A lone glutamate supplies the only acidic side chain in a largely hydrophobic site on CcdB, a bacterial toxin that poisons DNA gyrase.

The target sequence: MAQFDVYENTDQVSRTSVPYLMDVQADLLNKLTTRVVVPLVTVAAMGHSIRPLNPQFEVKGTNVIMSTAELSGVHVRELGAKVGTLKDSRAEIVAALDFLFLGF

The starting minibinder, 68 residues long: SASKAEREARKQRILSTVIMVNKLKTAALEKKLKESGSLSDAEKEQERKKLAENIARTMKIVKEGLAN

This is the structural model for those sequences.
């Protein structure tokens, strides 16, 4: 598993609104039993996006919004199947994290 | 489809997280200033003002984005 890998959300309650989770944890920390993930929320469920906090991506043909302020820790056993990576969007993802934590 | 209640709950979580991060930034700055032996009171107050301006700008962007 690597930073910016995208996984299916397996939680039946939330998966319709939040189809994917994105791993934002640094690769140096890969030995931890937990990952810091950000929900990738459908455009309809999100209802809006805040620049630069909430960039939009396409995953498996679905437009999703990175809900950066809803990041959470999950145990690695709770991650679903890997469906792709957003590493080519690193600049936008890092800008969203920097806005949340640093205000830039 | 997501309900109005679900979207409002998400807005509340987003706002709560941003507020919490701003509180942590303020606490980290105050700890740094307490440990600084080389900064004058005026220099310390300038650092507080810079952070307050950053927090105000960030909160404005977030509140405007959440208002639609």
């Amino acid at each position: 598993m690597a930073q910016f890998d995208v996984y299916e959300n397996t939680d039946q309650v939330s998966r319709t609104s939040v189809p994917y989770l994105m791993d934002v944890q640094a690769d140096l920390l890969n030995k931890l039993t937990t990952r810091v993930v950000v929900p990738l929320v459908t455009v309809a469920a999100m209802g809006h996006s805040i620049r630069p906090l909430n960039p939009q991506f396409e995953v498996k043909g679905t437009n999703v919004i990175m809900s950066t302020a809803e990041l959470s820790g999950v145990h690695v056993r709770e991650l679903g199947a890997k469906v792709g990576t957003l590493k080519d969007s690193r600049a936008e993802i890092v800008a969203a994290l920097d806005f949340l934590f640093l205000g830039f | 489809s997501a309900s109005k209640a679900e979207r409002e709950a998400r807005k509340q979580r987003i706002l709560s997280t941003v507020i919490m991060v701003n509180k942590l930034k303020t606490a980290a700055l105050e700890k740094k200033l307490k440990e600084s032996g080389s900064l004058s009171d005026a220099e310390k107050e300038q650092e507080r003002k810079k952070l307050a301006e950053n927090i105000a700008r960030t909160m404005k962007i977030v509140k405007e984005g959440l208002a639609n």

Every structure and effect described here is computed rather than measured. The binder's first helix runs past target Ala45, Glu70 and Phe101, and its second lies against target Phe99 and Ile50. Each step makes replacements in the reference, the best binder so far, and is compared with it.

Problem: What follows from changing arginine 13 to lysine in the first helix?

Solution: Predicted affinity falls. Arg13 forms a salt bridge with target Glu70, whereas lysine only grazes Glu70 and Ala69. The charge is unchanged, so arginine's reach or broad guanidinium group probably matters.

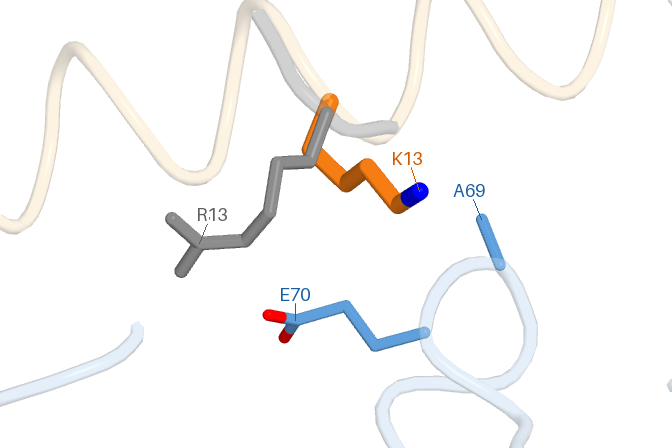
Arginine 13 to lysine, with the old side chain gray, the new one orange, and target Ala69 and Glu70 blue. The close-ups each come from a single predicted structure, whose polar contacts are dashed; the discussion ignores those that don't recur across predictions.

Problem: One turn along, how does threonine 17 to isoleucine fare?

Solution: It is computed to be strongly unfavorable. Thr17 rests against target Ala69 and hydrogen-bonds to its backbone. Isoleucine has no hydroxyl, which may be why the variant cannot be placed reliably.

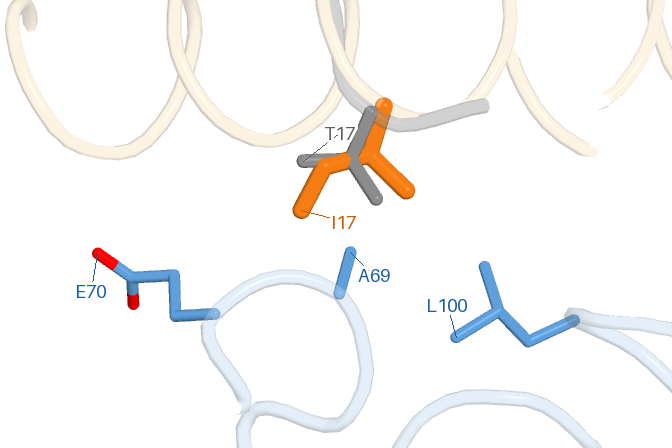
Threonine 17 to isoleucine, overlaid on the earlier pose beside target Ala69, Glu70 and Leu100.

Problem: What about arginine 57 to proline in the second helix?

Solution: This is expected to hurt. Binder positions 57 and 54 both lose hydrogen bonds to the backbone of target Gly103. Proline cannot donate one and may also distort the helix.

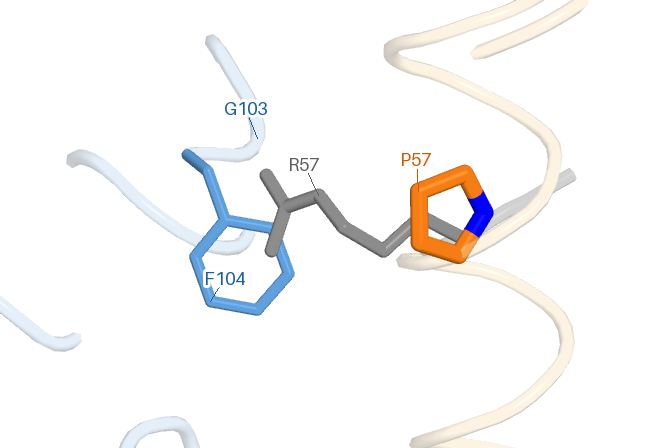
Arginine 57 to proline, near target Gly103 and Phe104.

Problem: Near that helix's end, what does leucine 66 to histidine do?

Solution: Predicted affinity falls steeply. Leu66 lies against target Ile50, a hydrophobic partner that probably suits polar histidine poorly. The variant's binding mode is uncertain.

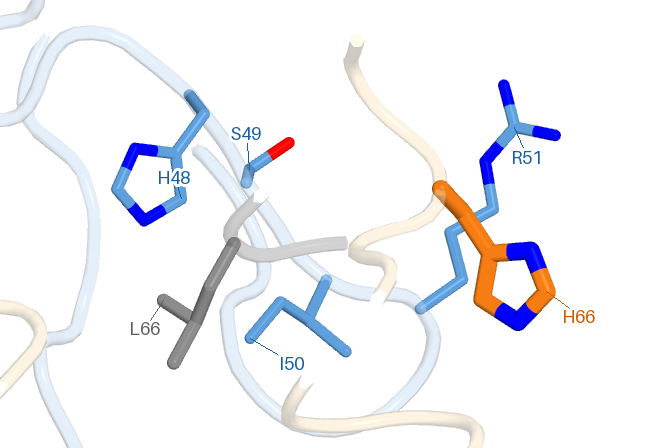
Leucine 66 to histidine, overlaid on the earlier pose beside target His48 and Ile50.

Problem: How do arginine 10 to leucine and valine 62 to isoleucine fare together?

Solution: They are predicted to be highly deleterious, leaving no dependable pose. In the reference, Val62 touches target Phe99, while Arg10 meets target Val41, hydrogen-bonds to the Ala45 backbone and pairs with Glu70. Losing those polar links is a plausible cause, but the step does not separate the replacements.

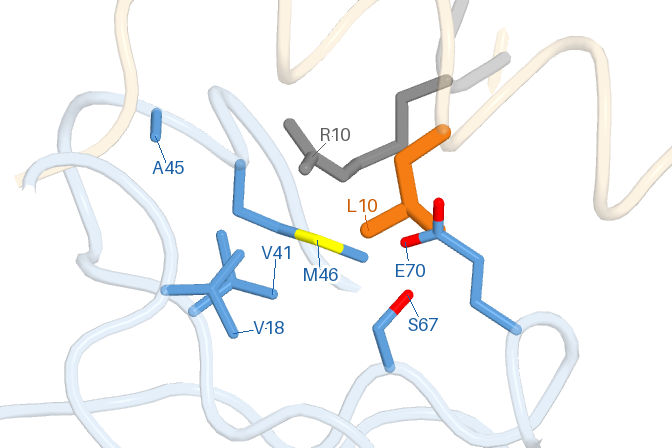
Arginine 10 to leucine, overlaid on the earlier pose among target Val41, Ala45 and Glu70.

Problem: And arginine 10 to asparagine with asparagine 54 to methionine?

Solution: This pair is expected to hurt badly, and its placement is unresolved. Asparagine cannot supply a salt bridge to target Glu70, and methionine cannot reproduce Asn54's hydrogen bonds to the target backbone at Leu102 and Gly103. Either loss could contribute.

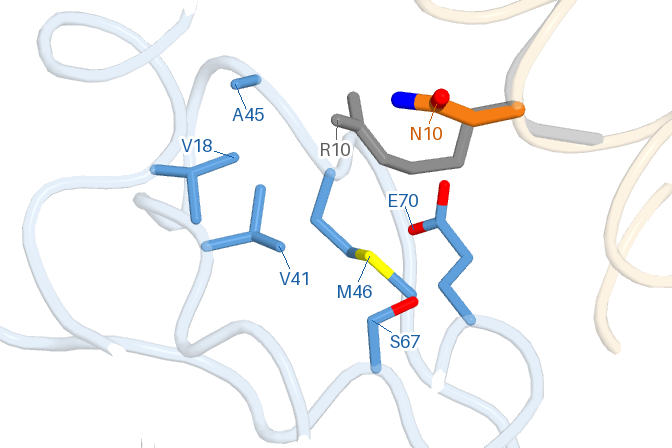
Arginine 10 to asparagine, overlaid on the earlier pose near target Val41, Ala45 and Glu70.

Problem: What comes of arginine 7 to leucine plus lysine 25 to methionine, both in the first helix?

Solution: The combination is computed to be unfavorable. Arg7 contacts target Ala45, and Lys25 skims target Phe101 through Gly103. Two positive charges disappear, but without a trustworthy pose the cause stays open.

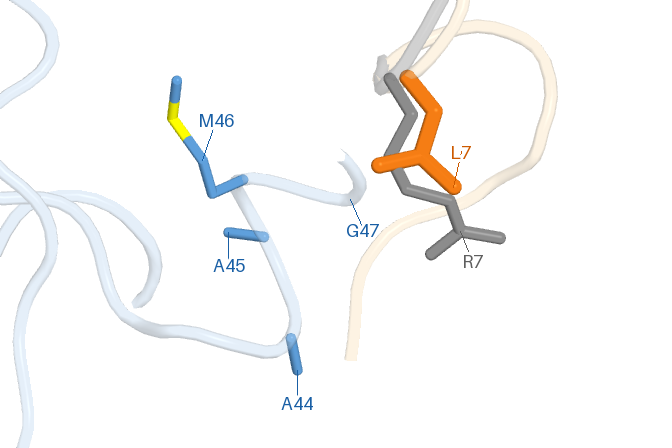
Arginine 7 to leucine, beside target Ala44 through Gly47.

Problem: What does lysine 25 to arginine do?

Solution: Predicted affinity rises, and this variant becomes the reference. Arg25 settles against target Leu102 and hydrogen-bonds to its backbone, although binder Asn54 gives up its own bond there. The longer side chain seems to span a gap that lysine does not.

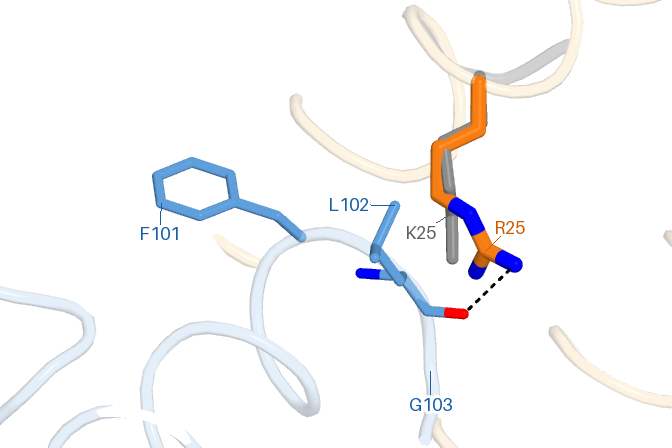
Lysine 25 to arginine, with target Phe101, Leu102 and Gly103.

Problem: Early in the first helix, what is the effect of glutamate 6 to leucine?

Solution: It is predicted to be deleterious. Leucine cannot keep Glu6's hydrogen bond to target Ser17, and binder Arg10 loses its bond to the target Ala45 backbone. Glu6 may help position this end of the helix.

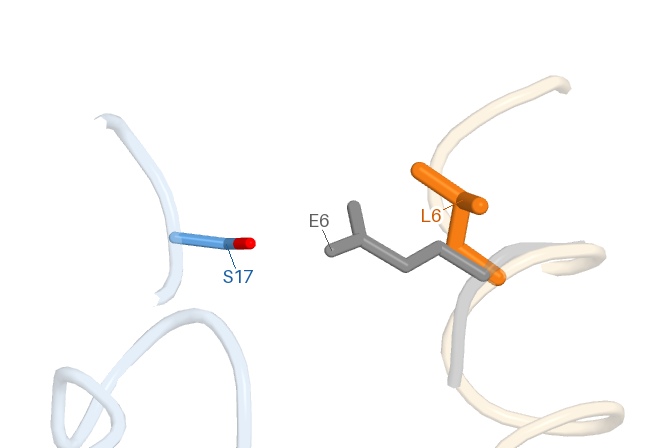
Glutamate 6 to leucine, near target Ser17.

Problem: How does arginine 10 to asparagine behave alone?

Solution: Predicted affinity falls sharply, with no settled pose, so this replacement needs no partner to do harm. A short, neutral side chain presumably cannot link target Glu70 and the Ala45 backbone as arginine does.

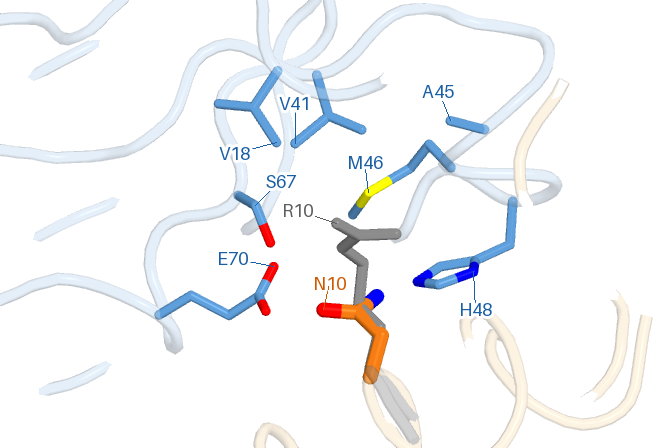
Arginine 10 to asparagine, overlaid on the earlier pose beside target Ala45, Met46 and Glu70.

Problem: What happens with valine 21 to tyrosine and glycine 65 to valine, one in each helix?

Solution: The result is computed to be very unfavorable. Val21 nestles against target Leu100 and Phe101, while Gly65 sits at the edge of target His48 and Ile50. Added bulk could crowd either spot, though the modelled arrangement is too uncertain to tell.

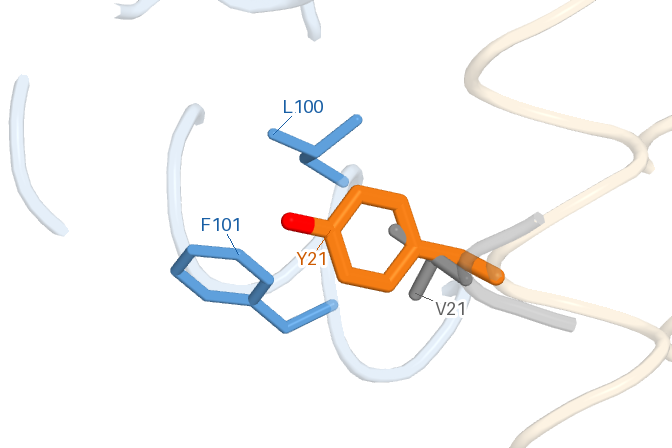
Valine 21 to tyrosine, with target Leu100 and Phe101.

Problem: Near the binder's N terminus, what about serine 3 to leucine?

Solution: This is expected to help, and it is carried forward. Serine has no consistent partner, whereas leucine brushes target Ala44 and Ala45. Binder Arg7 and Arg10 gain contacts with target Gly47 and Met46, respectively, suggesting that a modest hydrophobic touch seats the helix better.

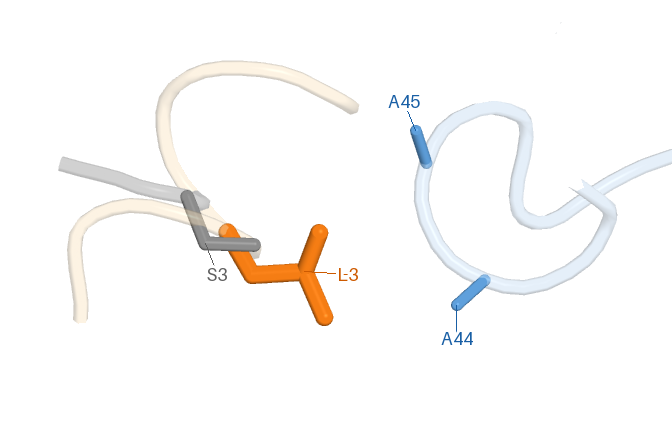
Serine 3 to leucine, beside target Ala44 and Ala45.

Problem: Where do glutamate 6 to asparagine and isoleucine 14 to methionine lead?

Solution: Together they are predicted to be strongly deleterious. Met14 keeps the contact with target Ala69 and adds Met46, and binder Lys11 reaches target His48, but Asn6 loses the hydrogen bond to target Ser17. That loss, or strain from fitting methionine, may outweigh the added contacts.

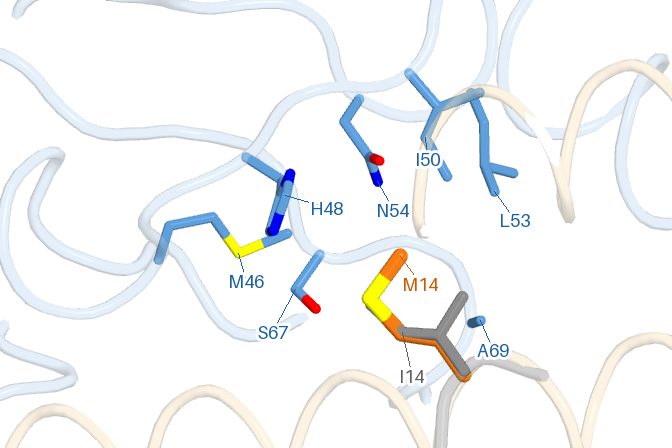
Isoleucine 14 to methionine, among target Met46, His48 and Ala69.

Problem: What of glutamate 6 to tyrosine with lysine 11 to glutamine?

Solution: These are expected to hurt greatly. They remove the carboxylate that bonds to target Ser17 and a lysine lying close to target His48. The variant has no reliable placement, and neither replacement can be singled out.

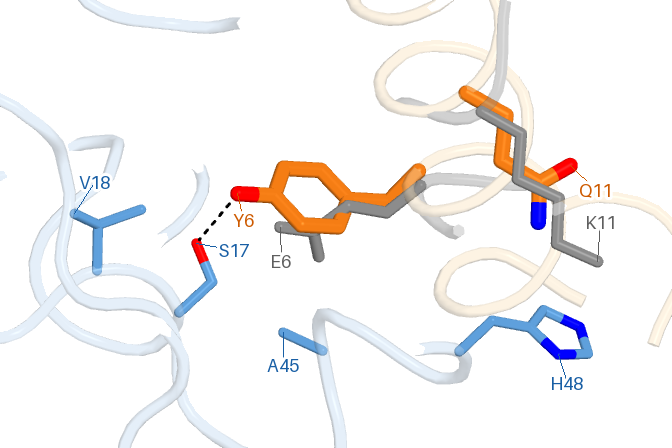
Glutamate 6 to tyrosine and lysine 11 to glutamine, with target Ser17, Val18, Ala45 and His48.

Problem: In the second helix, how does glycine 65 to tryptophan fare?

Solution: Predicted affinity falls a long way. Tryptophan covers target His48, Ser49 and Ile50 and hydrogen-bonds to the His48 backbone. However, binder Val62 loses target Phe99, and binder Leu66 loses His48 and Ile50. The large ring apparently displaces more valuable packing.

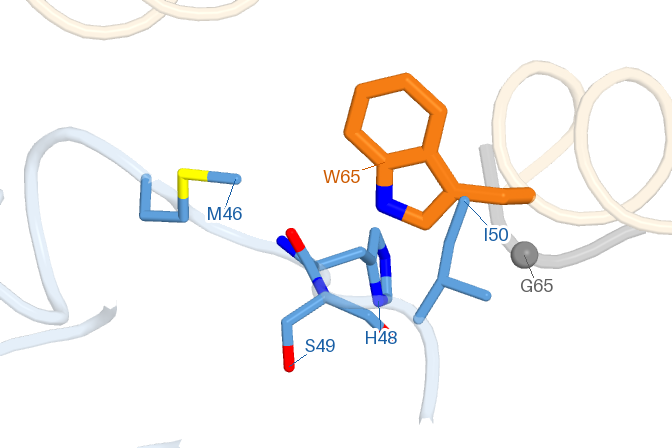
Glycine 65 to tryptophan, near target His48, Ser49 and Ile50.

Problem: What results from isoleucine 14 to threonine together with threonine 58 to valine?

Solution: The pair is computed to be favorable and is kept. Position 14 still touches target Ala69, position 58 still meets target Phe99 and Gly103, and binder Lys11 gains contact with target His48. Valine may suit the aromatic ring better, or the smaller Thr14 may let its helix settle, but their contributions are not separated.

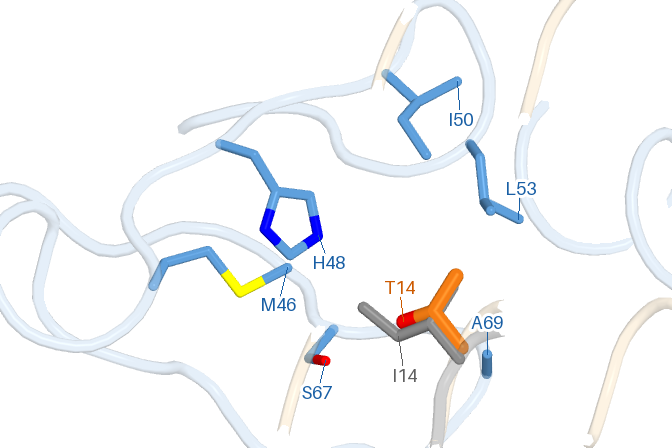
Isoleucine 14 to threonine, among target Met46, His48 and Ala69.

The best design carries serine 3 to leucine, isoleucine 14 to threonine, lysine 25 to arginine and threonine 58 to valine. Its predicted affinity is far above that of the start, and its interface is modelled with confidence.

Its sequence: SALKAEREARKQRTLSTVIMVNKLRTAALEKKLKESGSLSDAEKEQERKKLAENIARVMKIVKEGLAN

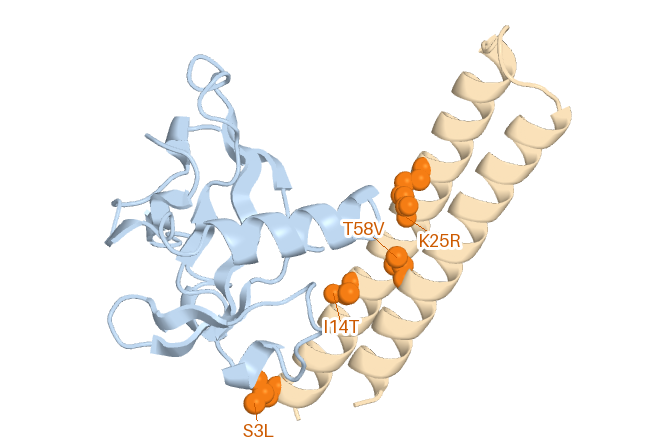
The final complex, with the target pale blue, the binder pale orange and side chains that differ from the start as orange spheres.

What, then, does CcdB want from a binder? Along the first helix, the predictions favor arginines at 10 and 13 to pair with target Glu70, glutamate at 6 for Ser17, threonine at 17 for the Ala69 backbone, and arginine at 25 for the Leu102 backbone. On the second helix, they favor keeping Asn54 and Arg57 as hydrogen-bond partners for target Gly103.

Around these polar links, they favor modestly sized hydrophobic side chains: binder Leu3 by target Ala44 and Ala45, Val21 by target Leu100 and Phe101, Val58, Ile61 and Val62 around target Phe99, and Leu66 by target Ile50. Thr14 and Val58 are supported only as a pair. The predictions argue against shortening the salt-bridging arginines, removing hydrogen-bonding groups, or placing proline at 57, histidine at 66 or bulk at 65, even when that bulk brings new contacts.